Biochemist: The surface we're discussing belongs to an AsnC family transcriptional regulator from Rhodobacter, and a nanobody covers it. Here are both chains, each numbered sequentially from its first residue.
Target sequence: MRCVFVQFRCQPGKTYAVADAIYDREVVSELYSTSGDFDLMAKVYVPEEEDVGHWLNQNLFDIEGISRTLTTMTFKAF
Starting nanobody sequence: QVQLQESGGGLVQAGGSLRLSCAASGIISRFSIMAWYRQTPGKQRERIAIILPNRQAYYVDSVKGRFTISRDDAKNTMYLQMNSLIPEDTAVYYCNLLDTRGFGDKDFWGRGTQVTVSS
What does that surface offer a binder?

Structural biologist: A greasy patch with acids around it. The target's M1, V27, Y45, P47 and W55 supply the nonpolar and aromatic area, while its E26, E48, E49 and E50 carry negative charge. Its strand residues S29, E30 and K43 also offer hydrogen bonds. The nanobody's CDR1 sits by the target's Y23, E26 and S29, CDR2 by M1, P47 and W55, and CDR3 by S29, K43 and Y45. Both the structures and the effects on binding come from a structure prediction model scoring the interface; nothing here was measured.

Biochemist: Take N54D with Y58K, both in CDR2. In the template, N54 packs against the target's E26, and Y58 packs against P47 and E50 and hydrogen-bonds to W55. In the computational model, does the pair tighten or loosen the complex?

Structural biologist: It loosens the predicted complex, by a large margin, so the template stays. The model gives no trustworthy placement for either new side chain, so their contacts can't be read. One plausible factor is charge: D54 would bring a negative group towards E26, which is already negative.

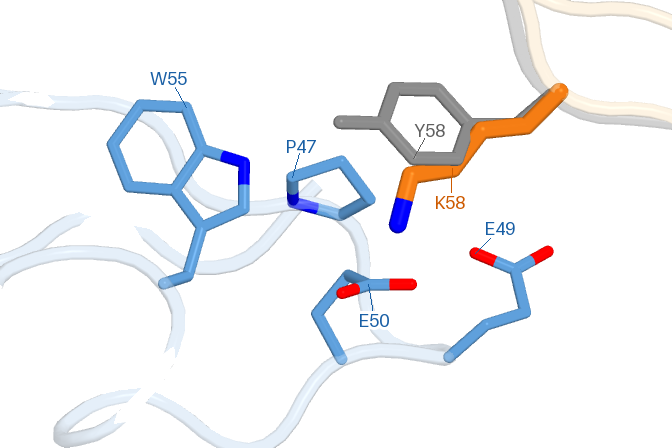
Close-up of Y58K laid onto the earlier design's pose, with the old side chain gray, the new one orange and the target's P47, E49, E50 and W55 blue. These views use one predicted model apiece and draw its polar contacts as dashes; the description keeps to bonds found in a majority of the models.

Biochemist: Next, F31I in CDR1 with T100P in CDR3. F31 packs on the target's Y23 and S29. T100 packs on Y45, and its backbone hydrogen-bonds to S29 and K43. With both substitutions, is binding tightened or loosened?

Structural biologist: Loosened, by the model's estimate, and the template is kept. I31 still meets S29 but loses Y23, and P100 keeps its backbone bond to S29 but not the one to K43. N54 and R101 also lose contacts. Isoleucine has no aromatic ring to set against Y23, which may be part of it, but the two changes can't be separated.

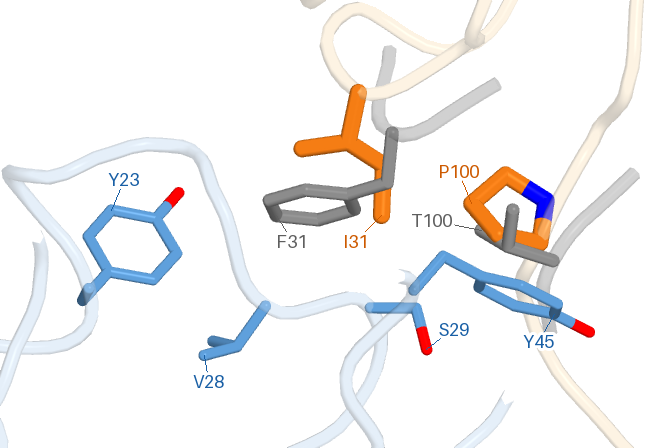
Close-up of T100P and F31I with the target's Y23, V28, S29 and Y45.

Biochemist: Now R30K in CDR1 with T100L. R30 hydrogen-bonds to and packs on the target's Y23 and forms a salt bridge with E26; T100 is as before. Tell me plainly whether this pair helps or harms binding.

Structural biologist: Harms, and the predicted drop is large. The template doesn't change. Neither new residue has a reliable modelled position, so the contacts don't explain the result. Lysine keeps the positive charge, so loss of charge isn't an obvious culprit.

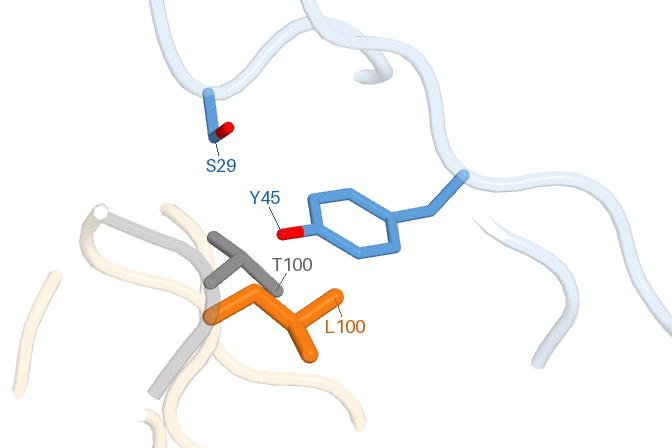
Close-up of T100L with the target's S29 and Y45.

Biochemist: What about N54S alone? N54 packs on the target's E26. Should I expect this to leave binding intact, or change it?

Structural biologist: Change it, for the better, the model predicts. S54 still packs on E26, and now the two backbones hydrogen-bond as well. Serine's smaller side chain may let the chains come closer. N54S is carried forward into the template.

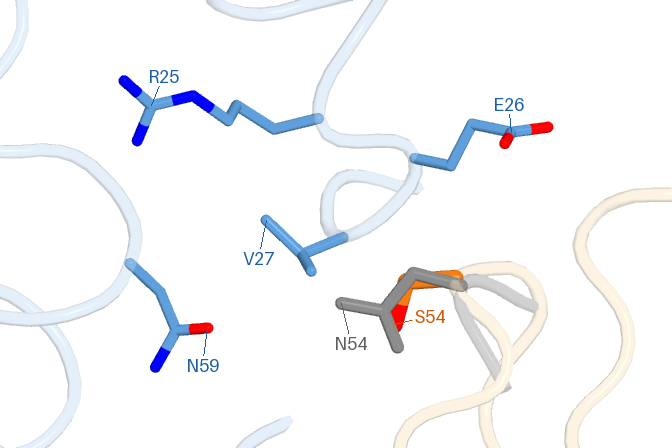
Close-up of N54S with the target's R25, E26, V27 and N59.

Biochemist: In CDR3, R101 hydrogen-bonds to the backbone of the target's S29 and packs on S29 and E30. Does R101Y make this a better binder?

Structural biologist: No, it's predicted to be about the same, so the template stands. Y101 keeps only the packing on E30. Elsewhere, F31 gains contacts with E26, V27 and V28, while R30 loses its salt bridge and L98 its packing on M1 and Y45. Those gains and losses may roughly cancel.

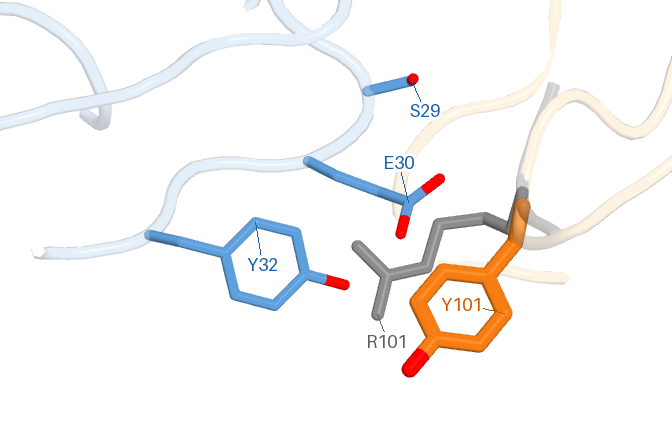
Close-up of R101Y with the target's S29, E30 and Y32.

Biochemist: Then L52W in CDR2 with D105E in CDR3. L52 only grazes the target's M1 and W55, and D105 has slight contact with Y45. Does the pair tighten or loosen the modelled complex?

Structural biologist: It loosens it, according to the prediction, and the template remains. That comes despite W52 packing on M1, V27, P47 and W55. E105 settles on nothing, F31 loses S29, and Y58 loses its hydrogen bond to W55. The wide tryptophan may disturb its neighbors, though D105E could share the blame.

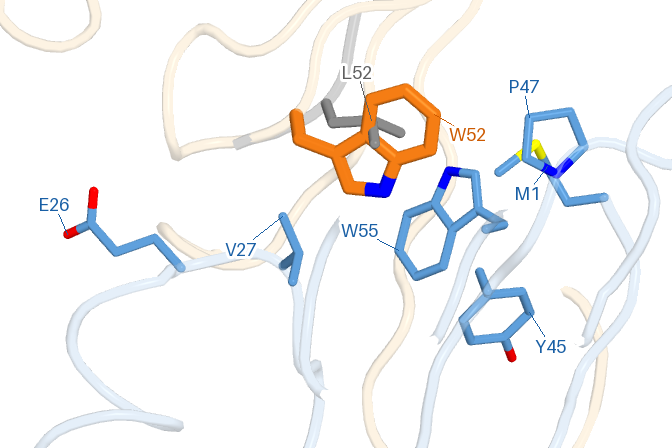
Close-up of L52W with the target's M1, E26, V27, Y45, P47 and W55.

Biochemist: R30P removes the side chain that hydrogen-bonds to the target's Y23 and pairs with E26. Is binding tightened or loosened?

Structural biologist: Seemingly neither; the computed result is about level, and the template is retained. P30 has no lasting contact with the target. The lost contacts would suggest a penalty, and the model doesn't show why there isn't one.

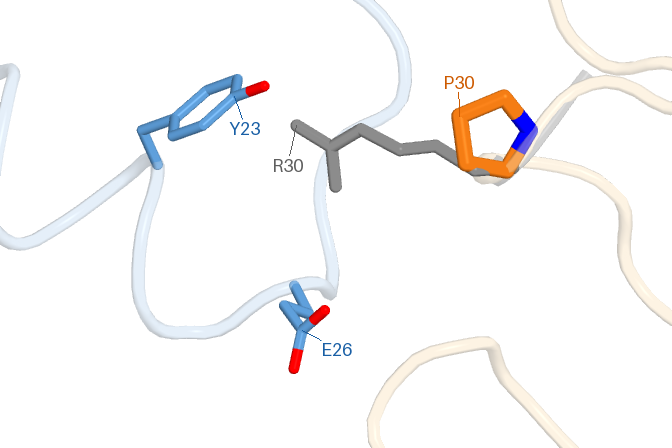
Close-up of R30P with the target's Y23 and E26.

Biochemist: Q56A in CDR2 comes with F103W in CDR3. Q56 hydrogen-bonds to the target's N59, while F103 lightly touches F78. Does the pair help or harm?

Structural biologist: Harms, in the model's view, so the template is unchanged. Neither A56 nor W103 holds a steady contact. Alanine can't replace the side-chain hydrogen bond to N59, which may matter, but this pair doesn't isolate it.

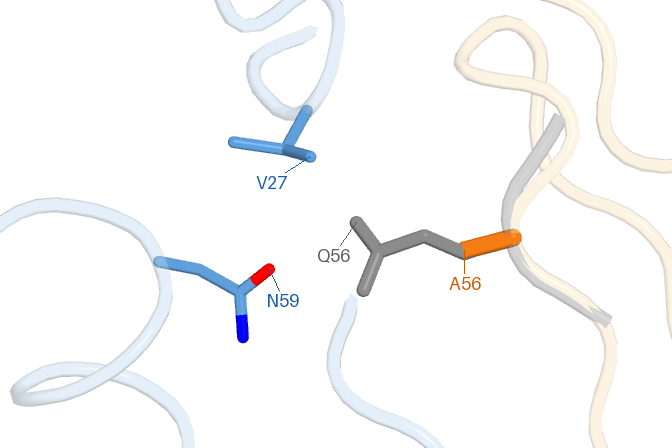
Close-up of Q56A with the target's V27 and N59.

Biochemist: Q56L, alone, tests that position directly. Would it leave binding intact, or change it?

Structural biologist: Change it, for the worse, by prediction. The template keeps Q56. L56 just brushes V27 and N59. Leucine is larger than alanine but equally unable to hydrogen-bond through its side chain, so polarity probably matters here.

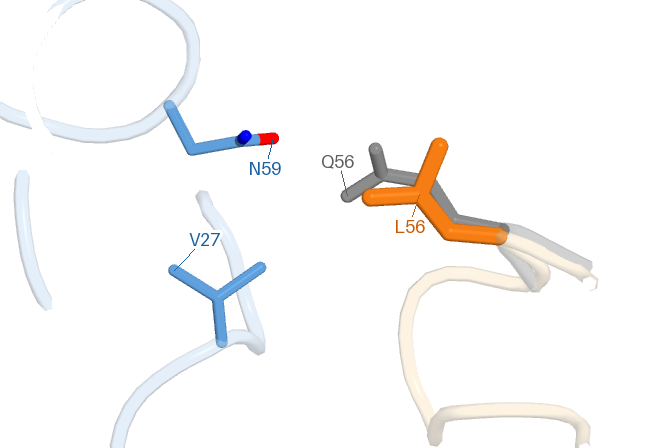
Close-up of Q56L with the target's V27 and N59.

Biochemist: S32D in CDR1 is paired with L52Y in CDR2. S32 has no steady contact with the target, and L52 still only grazes M1 and W55. Does this make a better binder?

Structural biologist: Yes, it's expected to bind better, and both substitutions enter the template. Y52 packs on V27, P47 and W55 and hydrogen-bonds to the backbone of Y45. I50 gains P47, and T100 trades its backbone bond to S29 for a side-chain one. D32 still touches nothing steadily, so the visible gains sit around Y52: an aromatic ring with a polar end seems to suit this mixed patch.

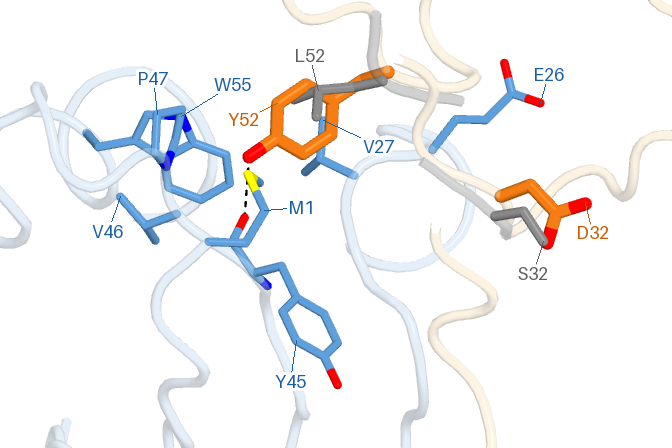
Close-up of L52Y and S32D with the target's M1, E26, V27, Y45, V46, P47 and W55.

Biochemist: In CDR3, take L98M with D105I. L98 packs on the target's M1 and Y45, and D105 hydrogen-bonds to Y45. Does the model have the complex tightening or loosening?

Structural biologist: It tightens the modelled complex, and both changes join the template. M98 retreats to a light touch on M1, while I105 packs on M1 and Y45. Y58 gains a hydrogen bond to N59, and F103 now packs on A77 and F78, though I33 loses Y45. A nonpolar residue at 105 probably suits M1 better than a charged one, but the pair shares the credit.

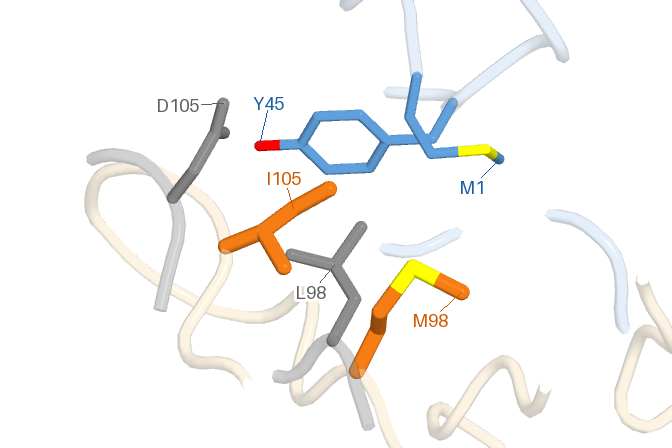
Close-up of D105I and L98M with the target's M1 and Y45.

Biochemist: R30F is combined with T100S. R30 now packs on the target's Y23 and E26, hydrogen-bonds to Y23's backbone and keeps its salt bridge to E26. T100 hydrogen-bonds to S29, uses its backbone to bond K43, and packs on Y45. Is binding tightened or loosened?

Structural biologist: Loosened, and the model puts the loss as large. The template stays put. F30 retains Y23 but not E26; S100 keeps K43 and Y45 but loses S29. F103 also lets go of A77. The lost polar contacts may contribute, but the pair can't be divided.

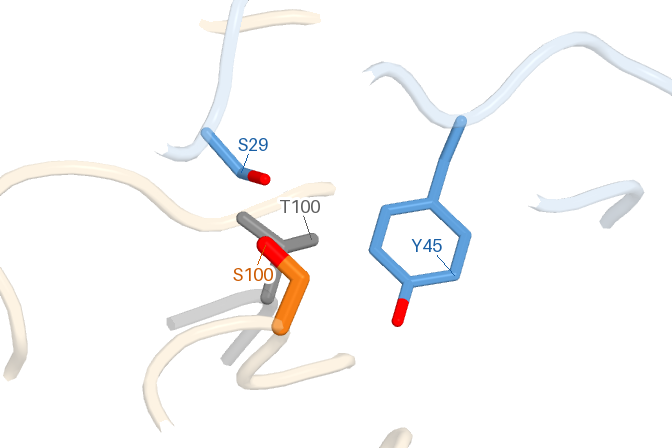
Close-up of T100S with the target's S29 and Y45.

Biochemist: G102 in CDR3 uses its backbone to hydrogen-bond to the target's E30 and K43. Does G102A help or harm?

Structural biologist: Harms, on the model's reckoning; the template keeps its glycine. A102 makes no steady contact, so both backbone bonds go, and F103 loses A77. Even one added methyl group may be too much bulk here.

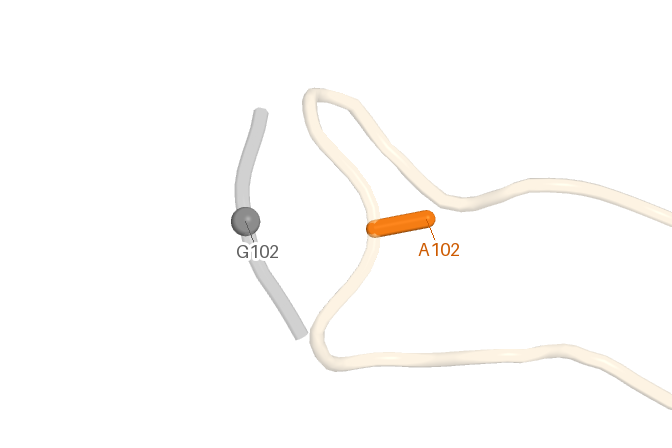
Close-up of G102A with the old binder laid onto the new pose, where no target residue is close enough to be drawn.

Biochemist: R30H comes with G104S in CDR3. R30 has the Y23 and E26 contacts you described, and G104 barely reaches the target's Y45. Does binding stay intact, or change?

Structural biologist: It changes for the worse, the model suggests, leaving the template as it was. H30 keeps a hydrogen bond to E26 but loses the salt bridge and Y23, while S104 is as marginal as G104. Since R30P cost nothing noticeable in an earlier template, I wouldn't pin this on R30 alone.

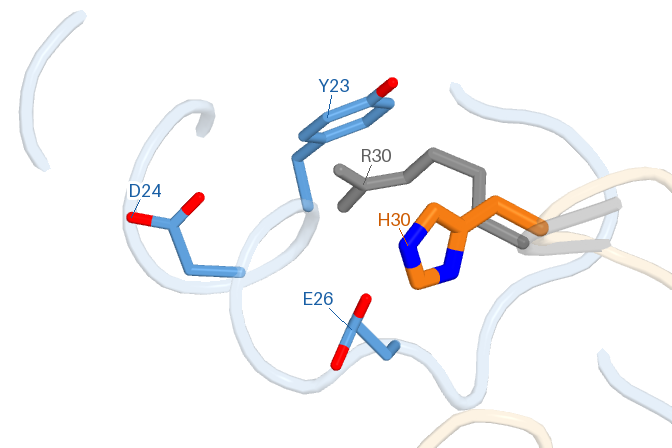
Close-up of R30H with the target's Y23, D24 and E26.

Biochemist: Y52W is joined by G102R. Y52 packs on the target's V27, P47 and W55 and hydrogen-bonds to Y45's backbone; G102 bonds to E30 and K43. Is this a better binder?

Structural biologist: No, a much worse one by prediction, so the template holds. W52 gains M1 but loses W55, and Y58 loses W55 and its hydrogen bond to N59. R102 keeps K43 but not E30. Arginine is bulky and shares K43's positive charge, which may hurt, though Y52W could contribute too.

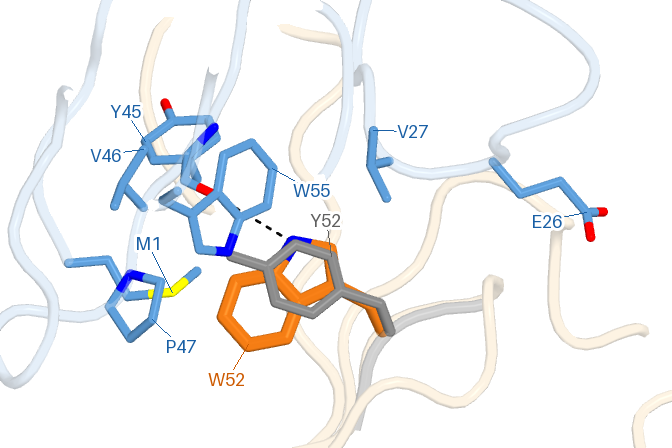
Close-up of Y52W with the target's M1, E26, V27, Y45, V46, P47 and W55.

Biochemist: Now F31Y with S54Y. F31 packs on the target's Y23 and S29; S54 packs on E26 and shares a backbone hydrogen bond with it. Does the pair tighten or loosen the complex?

Structural biologist: It loosens the computed complex greatly, and the template is kept. Y31 swaps S29 for V28. Y54 leaves E26 for V27 and W55, the very residues Y52 then loses, along with its bond to Y45's backbone. The new tyrosine probably crowds Y52, and new contacts from Q56 and Y58 don't make up for it.

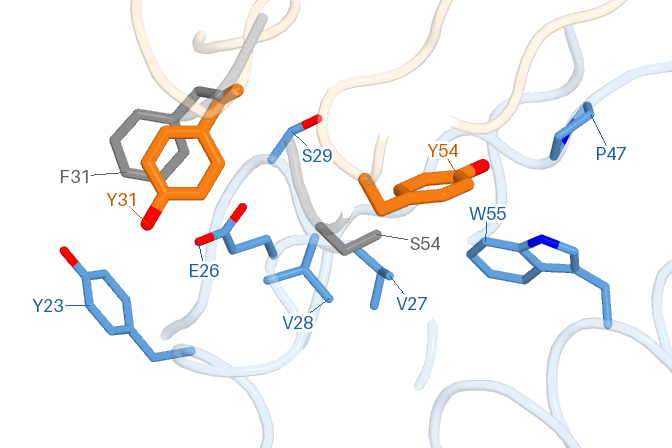
Close-up of S54Y and F31Y with the target's Y23, E26, V27, V28, S29, P47 and W55.

Biochemist: P53 in CDR2 packs on the target's E26. With P53V, is binding tightened or loosened?

Structural biologist: Loosened, the model indicates, so the template keeps P53. V53 still packs on E26, and the only listed loss is Y52's contact with P47. Valine may hold the loop less firmly than proline, but the contacts alone explain little.

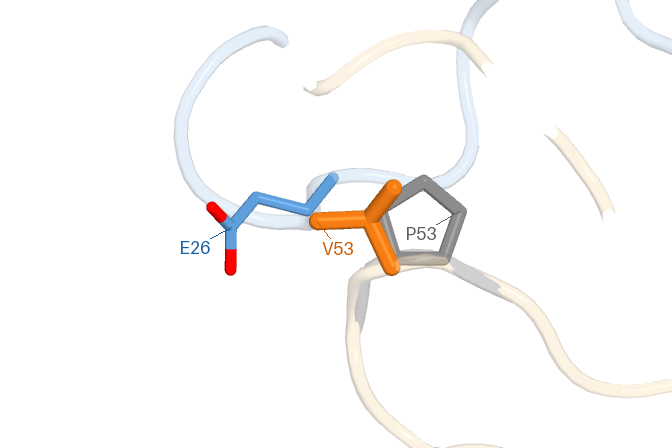
Close-up of P53V with the target's E26.

Biochemist: So which design finishes as the overall best?

Structural biologist: The template as it now stands, carrying N54S, S32D, L52Y, L98M and D105I. It's predicted to bind far better than the starting design, with a confidently modelled interface.
Final nanobody sequence: QVQLQESGGGLVQAGGSLRLSCAASGIISRFDIMAWYRQTPGKQRERIAIIYPSRQAYYVDSVKGRFTISRDDAKNTMYLQMNSLIPEDTAVYYCNLMDTRGFGIKDFWGRGTQVTVSS

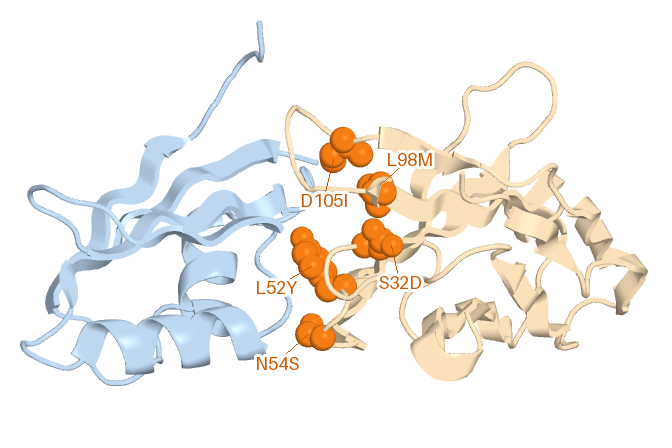
The whole final complex, with the target pale blue, the binder pale orange and the side chains that differ from the start shown as orange spheres.

Biochemist: What, then, does this target want from a binder?

Structural biologist: The predictions favor an aromatic residue with a polar end at 52, facing the target's V27, P47 and W55; tryptophan there appeared only in weaker pairs. Beside it, they favor a small residue at 54, close to E26, along with P53 and a hydrogen-bonding Q56 for N59. Y58 bridges P47, E50, W55 and N59, and its one replacement, a lysine, came in a poor pair.

In CDR3, keep glycine at 102, where even alanine is predicted to cost binding. T100 looks worth keeping, though each of its replacements came with another change. A nonpolar residue at 105 appears to suit M1 and Y45, with the same caveat. In CDR1, F31 fared best as phenylalanine, again only in paired tests, while R30's value is unsettled: its contacts with Y23 and E26 look good, yet proline did about as well. Avoid bulk at 54 and 102, and be wary of adding negative charge near E26.